Interviewer: The target is the phosphate-specific transport system accessory protein PhoU, from Pseudomonadota.

Target sequence: MDTRYMLEAKKHQIEVNLAALFDEVGNAIDAAIRCLVKKDQGVCEALIRNDVNLNEKRRLLEQDCLVAIASQQPVAHDLRDIIADMRITSELERMGDYAADIAASVLEMDGDDLSALGLLDVQRMSGLCQDMLSHAMRAHRENDAALARRVGADDDELDALLHHLSGALMDAMRANPAHVHNGSRMLWIAHNLERCGDRATNIAEQVIFRVEGVEVELN

Starting minibinder: GKTEEQIKLEKELFKLMDEREKIMREYRKAVLSKDKNEEIIKEIAEKKEKLWDIIEKKYKILIKLE

Predicted complex (target, then binder):
Amino acid sequence: MDTRYMLEAKKHQIEVNLAALFDEVGNAIDAAIRCLVKKDQGVCEALIRNDVNLNEKRRLLEQDCLVAIASQQPVAHDLRDIIADMRITSELERMGDYAADIAASVLEMDGDDLSALGLLDVQRMSGLCQDMLSHAMRAHRENDAALARRVGADDDELDALLHHLSGALMDAMRANPAHVHNGSRMLWIAHNLERCGDRATNIAEQVIFRVEGVEVELN
Amino acid sequence: GKTEEQIKLEKELFKLMDEREKIMREYRKAVLSKDKNEEIIKEIAEKKEKLWDIIEKKYKILIKLE
């Protein structure tokens, strides 16, 4: 069997499985935040359960990367591709952890009306995270380092939203200490969304590493 | 600006957030285990609840510090 053909087949399968992980993680984050609006216990519980499946997919994909390296002895560019994909897989699994944690936090909240506790700002943060992940995925698929660099600018906007929301939540809790229970959980959710943005930025850094052979820090 | 007391308390809250993440991972693993152990699940759930009590108490202190 031609060694180059086998390497290309293994890289292709890794990238197909990685693309599926991108979609699963994006869907998990979106579903977790929609549970804030509609309080769907079943969806939240399914998201929590699915985190174990995402961890197993990360483990298997990591093994596929290591086997490809060991069995095919890729040259420098192909080696960078596989190493970057392995690192991206780890970032995606961490984002899945954050989505599951958001779902768990939703289940712990009391009452139905979170509008006084920054619900719209949390939804904006989620939308920005979705955009960052989508841009990182596209940058990876198209080997587009310029698009990858733009993810870092989006992370600055996410950080600004977190700072604004954190202040607003503290003010709400000061004005009415009965808000401490839900307000602290909203702060936690906002923090997890910012962590998701950090992971998307790390993914973009791996795309740049793949394309340009340099390690950069976008944030 | 923020006082040293506020900064210290915020740092403590961030450390507790990291501990909560660890406990939540343990909880999810225990609940989804093929060979569930209800006593281990209950123990982790109690640890989780105690951690939230501490976090909420610290937020109640923090909101009083101006």
């Amino acid at each position: 069997m031609d060694t180059r053909y086998m390497l290309e087949a293994k890289k292709h399968q890794i990238e197909v499985n990685l693309a599926a992980l991108f979609d699963e993680v994006g869907n998990a984050i979106d579903a977790a935040i929609r549970c804030l609006v509609k309080k769907d216990q079943g969806v939240c519980e399914a998201l929590i359960r699915n985190d174990v499946n995402l961890n197993e997919k990360r483990r298997l994909l990591e093994q596929d990367c290591l086997v490809a390296i060991a069995s095919q002895q890729p040259v420098a560019h192909d080696l960078r591709d596989i190493i970057a994909d392995m690192r991206i897989t780890s970032e995606l699994e961490r984002m899945g952890d954050y989505a599951a944690d958001i779902a768990a936090s939703v289940l712990e909240m009391d009452g139905d009306d979170l509008s006084a506790l920054g619900l719209l700002d949390v939804q904006r943060m989620s939308g920005l995270c979705q955009d960052m992940l989508s841009h990182a995925m596209r940058a990876h698929r198209e080997n587009d380092a310029a698009l990858a660099r733009r993810v870092g600018a989006d992370d600055d906007e996410l950080d600004a939203l977190l700072h604004h929301l954190s202040g607003a939540l503290m003010d709400a809790m000061r004005a009415n200490p009965a808000h401490v229970h839900n307000g602290s959980r909203m702060l936690w959710i906002a923090h997890n969304l910012e962590r998701c943005g950090d992971r998307a930025t790390n993914i973009a850094e791996q795309v740049i590493f793949r394309v340009e052979g340099v390690e950069v820090e976008l944030n | 600006g923020k006082t040293e007391e506020q900064i210290k308390l915020e740092k403590e809250l961030f450390k507790l957030m990291d501990e909560r993440e660890k406990i939540m991972r343990e909880y999810r693993k225990a609940v989804l285990s093929k060979d569930k152990n209800e006593e281990i699940i209950k123990e982790i759930a109690e640890k989780k609840e105690k951690l939230w009590d501490i976090i909420e108490k610290k937020y109640k202190i923090l909101i009083k510090l101006e």

Designer: Every structure here, and every gain, loss or tie, is a computational estimate rather than a measurement.

Interviewer: Should the binder substitutions M17E and R25Q be avoided?

Designer: As a pair, yes: predicted binding drops. In the starting design's first helix, Met17 packs against target Trp188, while Arg25 sits near the like-charged target Arg94. The variant cannot be placed reliably. Putting a charge where a hydrophobic side chain met an aromatic ring may be the cost, but neither substitution is isolated.

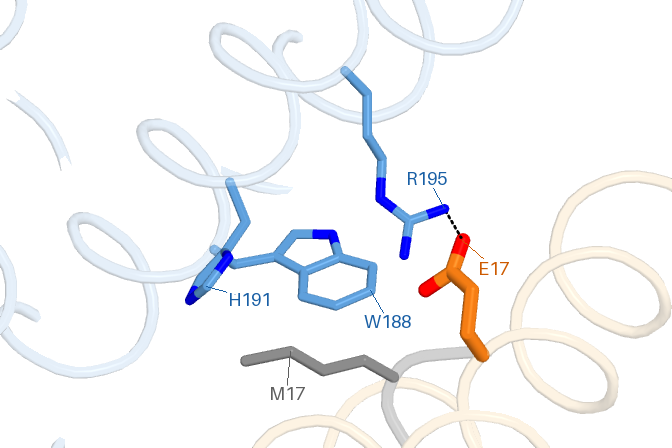
M17E near target Trp188, His191 and Arg195, with the old side chain gray, the new one orange and target residues blue. Throughout, dashed lines are the polar contacts of just the one model drawn; the text goes by what most predictions agree on, which may be fewer bonds.

Interviewer: Would one expect the I63E variant to bind less well than the incumbent, still the starting design?

Designer: Yes, far weaker binding is predicted. Ile63, late in the binder's second helix, rests against target Met173, Arg174 and Pro177. With glutamate, the binding arrangement becomes uncertain. Presumably this largely nonpolar patch suits a carboxylate poorly, despite the nearby arginine.

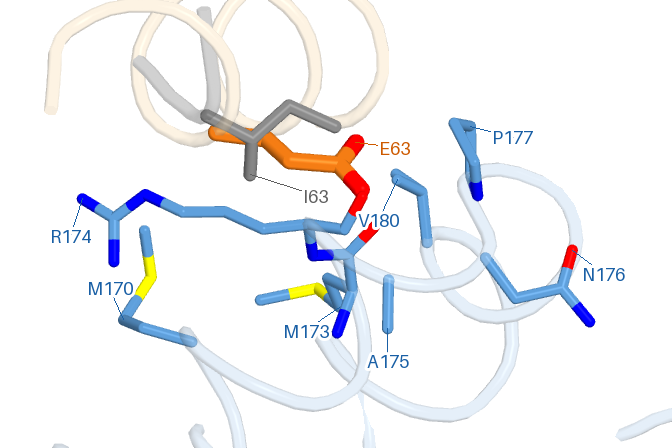
I63E, laid onto the earlier design's pose, near target Met173, Arg174 and Pro177.

Interviewer: Predict the consequence of E21Q with L32Y for target engagement.

Designer: Probably stronger engagement in the predictions, so both are carried forward. Binder Gln21 keeps glutamate's packing against target Tyr98, but replaces its salt bridge to Arg195 with hydrogen bonds to Asn192 and Arg195. Binder Tyr32 lies against target Ile48 and Arg49, where leucine met Arg49 and Val52. An amide both donates and accepts hydrogen bonds, and a ring offers broad packing, so either could help.

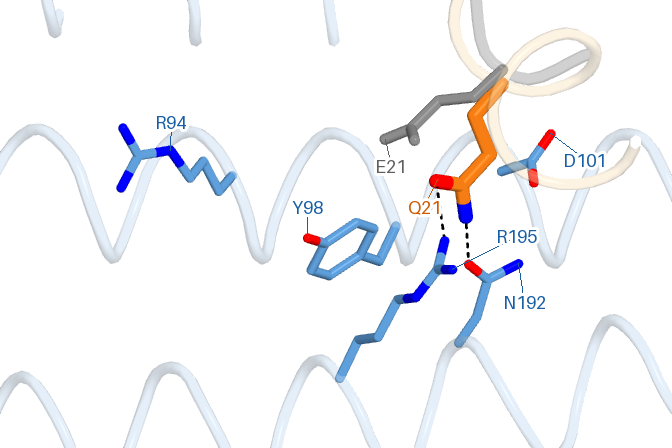
E21Q near target Tyr98, Asn192 and Arg195.

Interviewer: Can M17F be expected to out-bind the new incumbent?

Designer: No, the prediction is a tie, so methionine stays. It already contacts target Trp188 and His191. Phenylalanine keeps those and reaches Arg195, suggesting that either hydrophobic side chain serves here.

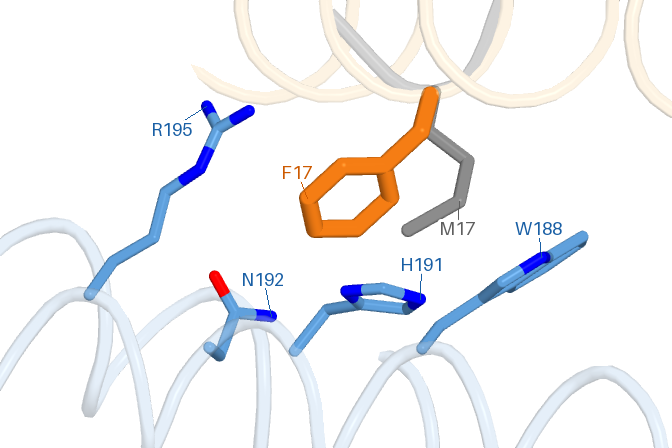
M17F near target Trp188, His191 and Arg195.

Interviewer: True or false: R20F would boost the binder's predicted affinity.

Designer: True, predicted affinity rises greatly, and Phe20 joins the incumbent. Arg20, in the first helix, has a salt bridge to target Asp101, a hydrogen bond to Ser105 and packing against Trp188. Phenylalanine keeps only the packing, while binder Gln21 and Arg28 pick up Asp101. I infer that a nonpolar ring suits the tryptophan better, and that neighbors can satisfy the aspartate.

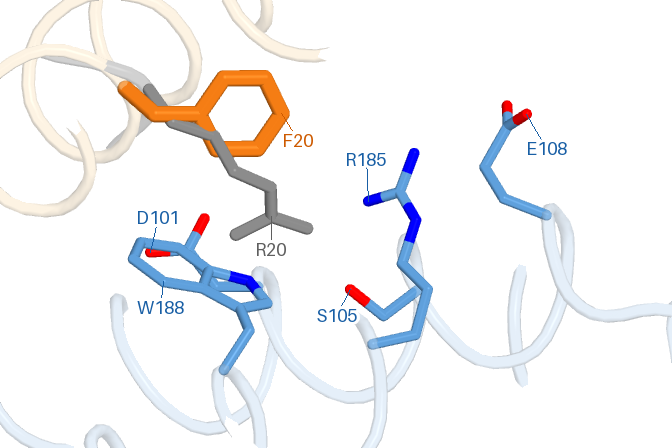
R20F near target Asp101, Ser105 and Trp188.

Interviewer: Would E56Q with I63L make the binder better?

Designer: Probably not; it looks worse. In the second helix, Glu56 hydrogen-bonds to target His181, whereas glutamine turns to Ser184. Binder Leu63 keeps target Met173 and Arg174 but trades Pro177 for Met170. Losing either the histidine or the proline contact could matter.

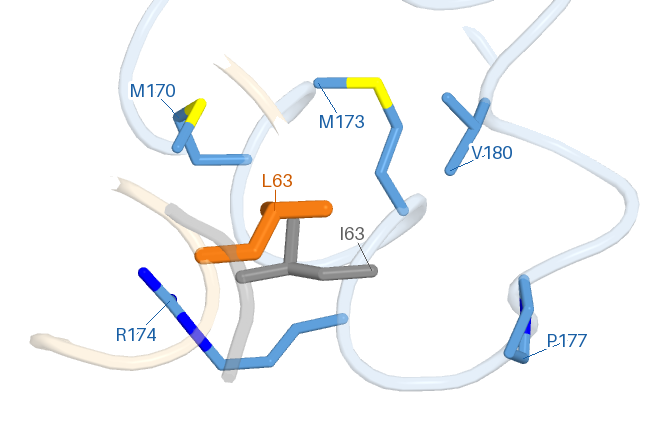
I63L near target Met170, Met173, Arg174 and Pro177.

Interviewer: Should W52F with E66K be avoided?

Designer: Yes, modelled binding falls. Binder Phe52 meets the same target residues as tryptophan, Ser184, Arg185 and Trp188, with a smaller ring. At the binder's tip, Glu66 forms a salt bridge with target Arg174, while lysine finds no lasting partner. Binder Glu56 also loses target His181. The smaller ring and the reversed charge are both plausible causes.

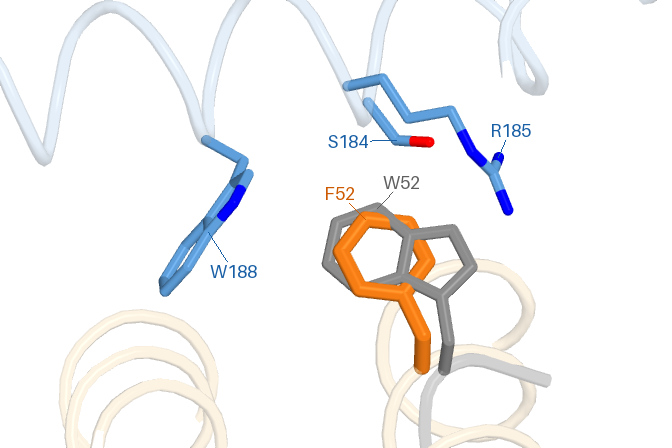
W52F near target Ser184, Arg185 and Trp188.

Interviewer: Is the R25L variant predicted to bind less well than the incumbent?

Designer: No, comparable binding is predicted, and arginine stays. Binder Arg25 forms salt bridges with target Glu93 and Asp97 but sits close to Arg94. Leucine only grazes Asp51 and Asp97. Perhaps losing attraction and repulsion together roughly cancels out.

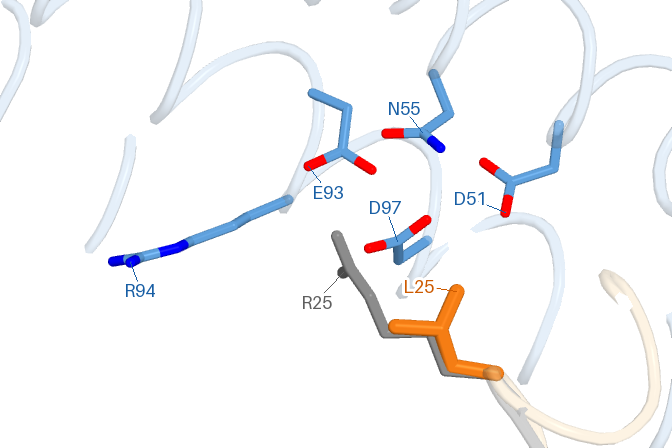
R25L near target Asp51, Glu93, Arg94 and Asp97.

Interviewer: What do you predict for Y32G with K60R?

Designer: Probably no change in engagement, so neither is kept. Binder Tyr32 covers target Ile48, Arg49 and Val52, a patch that glycine hardly reaches. Binder Arg60 keeps lysine's contact with target Val180 and adds a hydrogen bond to the Pro177 backbone. That may offset the lost packing, or the ring may be dispensable.

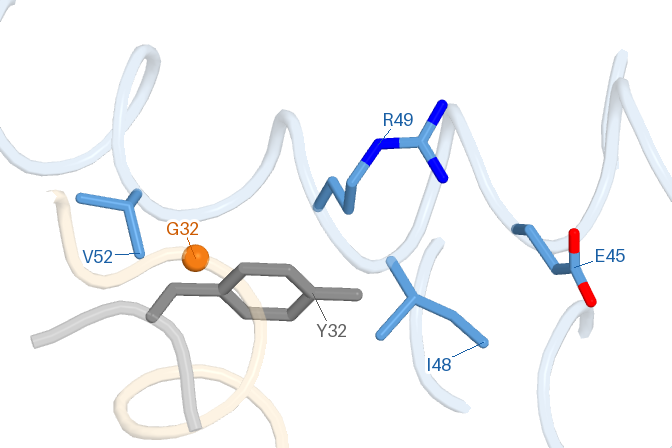
Y32G near target Ile48, Arg49 and Val52.

Interviewer: Can F14D with K60Y be expected to out-bind the incumbent?

Designer: No, it ties in the predictions and is set aside. Binder Phe14 leans on target His191, and aspartate gives that up. Binder Tyr60 spans target Pro177 as well as Val180. Either the effects balance or neither position contributes much.

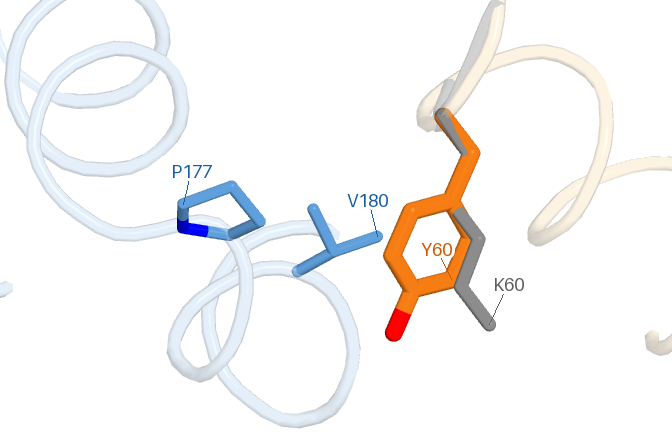
K60Y near target Pro177 and Val180.

Interviewer: True or false: E56A with K60M would raise modelled affinity.

Designer: False; computed affinity falls steeply. Binder Ala56 loses glutamate's hydrogen bond and packing with target His181 and only brushes Val180. Binder Met60 contacts Val180 as lysine does. I suspect the lost histidine contact, which also disappears with Gln56, though both results involve another substitution.

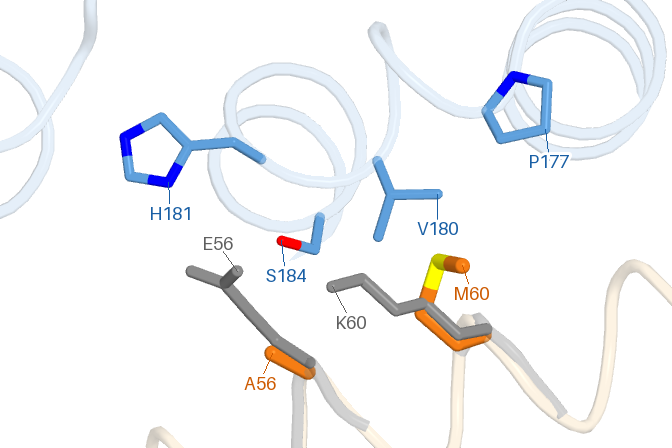
E56A and K60M near target Pro177, Val180 and His181.

Interviewer: Would M17F with L51I improve the binder?

Designer: Probably, yes, and both enter the incumbent. Binder Met17 now contacts just target Trp188, whereas phenylalanine also reaches Leu187 and His191. Neither leucine nor isoleucine at binder position 51 holds a target contact. M17F alone ties in the earlier round, before Phe20 is present, so the gain could reflect that new neighbor, an indirect effect of Ile51, or both.

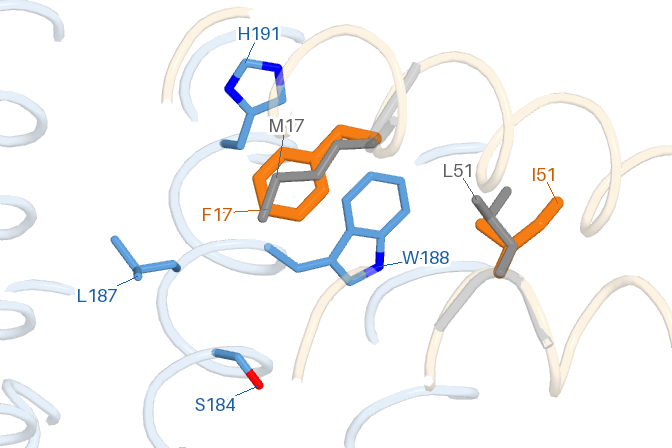
M17F and L51I, with target Leu187, Trp188 and His191.

Interviewer: Should F14Y with Q21H be avoided?

Designer: Not necessarily; the pair is predicted to be neutral, though it isn't kept. Binder Tyr14 has less contact with target His191 than phenylalanine does. Binder His21 keeps target Tyr98 and meets Asp97, exchanging glutamine's hydrogen bonds to Asn192 and Arg195 for one to Asp101. This polar region seems to offer alternative partners.

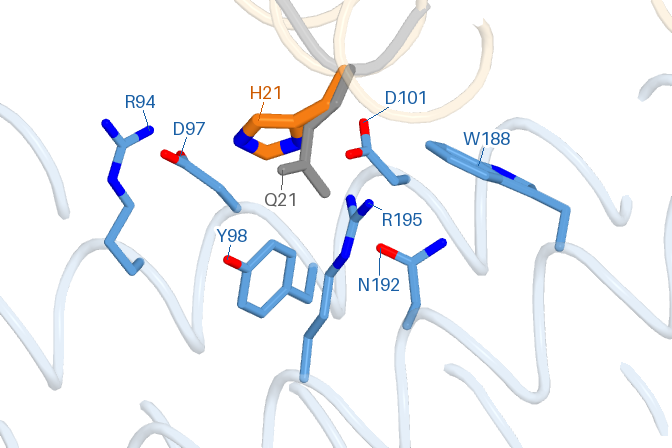
Q21H near target Asp97, Tyr98, Asp101, Asn192 and Arg195.

Interviewer: Would you expect R28L with K60I to bind less well than the incumbent?

Designer: Yes, weaker binding is predicted. Binder Arg28 packs against target Ile48 and Ala100 and forms salt bridges with Asp51, Asp97 and Asp101. Leucine retains only Ile48, while binder Ile60 preserves the contact with target Val180. Removing a positive charge from that acidic cluster is the likelier cause, though it isn't tested alone.

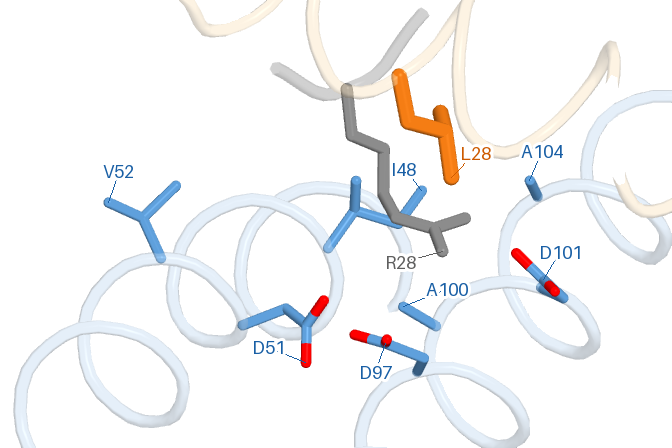
R28L near target Ile48, Asp51, Asp97 and Asp101.

Interviewer: Predict how Y32F with I63V affects engagement.

Designer: Probably no change, so the incumbent stands. Binder Phe32 covers target Ile48, Arg49 and Val52 just as tyrosine does, suggesting the hydroxyl adds little. Binder Val63 keeps target Met173 and Arg174 but misses Pro177. That makes the lost proline contact a less convincing explanation for the earlier round with Leu63.

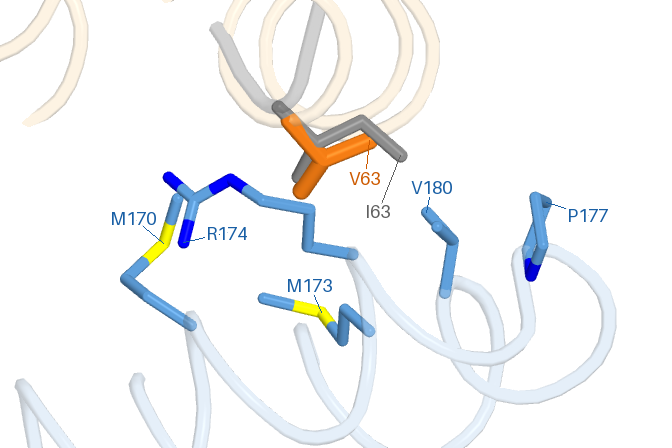
I63V near target Met173, Arg174 and Pro177.

Interviewer: Can R25Q with Y32A be expected to out-bind the incumbent?

Designer: No, it is predicted to fall short. Binder Gln25 gives up arginine's salt bridges to target Glu93 and Asp97, along with its proximity to Arg58 and Arg94. Binder Ala32 keeps only Val52 of the target patch under tyrosine. Yet Leu25 and Gly32 shed similar contacts in rounds that tie, so contacts alone don't explain this drop.

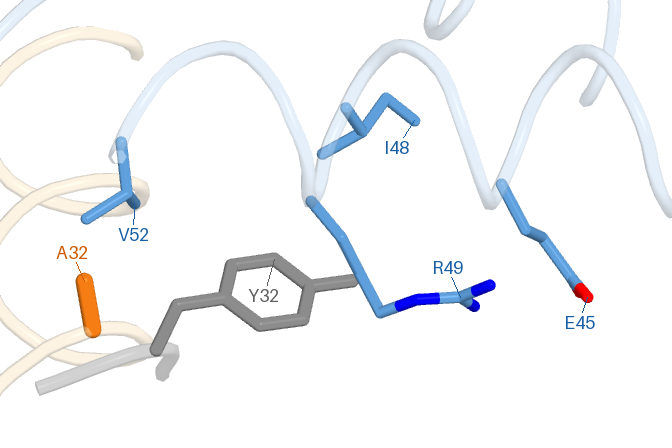
Y32A near target Ile48, Arg49 and Val52.

Interviewer: True or false: Y32F with K60Y would boost computed affinity.

Designer: False; predicted affinity stays level, and neither is kept. Binder Phe32 preserves tyrosine's packing, and binder Tyr60 again adds target Pro177 to Val180. Extra contact there apparently brings little benefit.

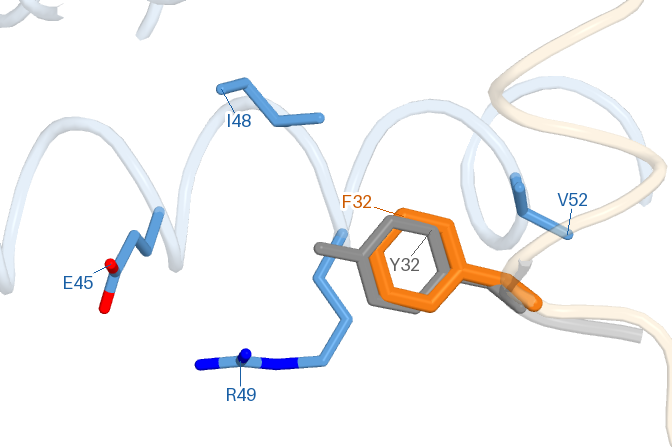
Y32F near target Ile48, Arg49 and Val52.

Interviewer: Which design comes out best overall?

Designer: The one carrying M17F, R20F, E21Q, L32Y and L51I. It is predicted to bind far better than the start, with a confidently modelled interface.

Final sequence: GKTEEQIKLEKELFKLFDEFQKIMREYRKAVYSKDKNEEIIKEIAEKKEKIWDIIEKKYKILIKLE

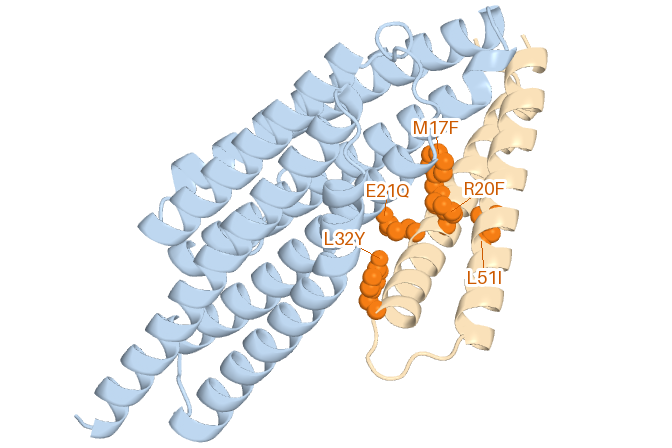
The final complex, with the target pale blue, the binder pale orange and side chains that differ from the start as orange spheres.

Interviewer: What does this target want from a binder?

Designer: The predictions favor aromatic packing around target Trp188, from binder Phe17, Phe20 and Trp52, with the clearest evidence for Phe20. They also favor a branched hydrophobic residue, isoleucine or valine, at binder position 63 against target Met173 and Arg174. Nearby, binder Tyr59 and Leu62 pack on target Met170, though neither is varied.

The favored polar arrangement has binder Arg28 in the target's aspartate cluster, Glu56 at target His181, Glu66 at target Arg174, and glutamine or histidine at position 21 beside target Tyr98. That evidence comes from paired substitutions, so it is less certain. Binder positions 14, 25, 32 and 60 look more permissive, although Tyr32 or Phe32 best covers the target's Ile48 patch.

Above all, the predictions argue against glutamate at binder position 63. More tentatively, avoid glutamate at 17, removing the charges at 28 and 56, reversing the charge at 66, or trimming 25 and 32 together.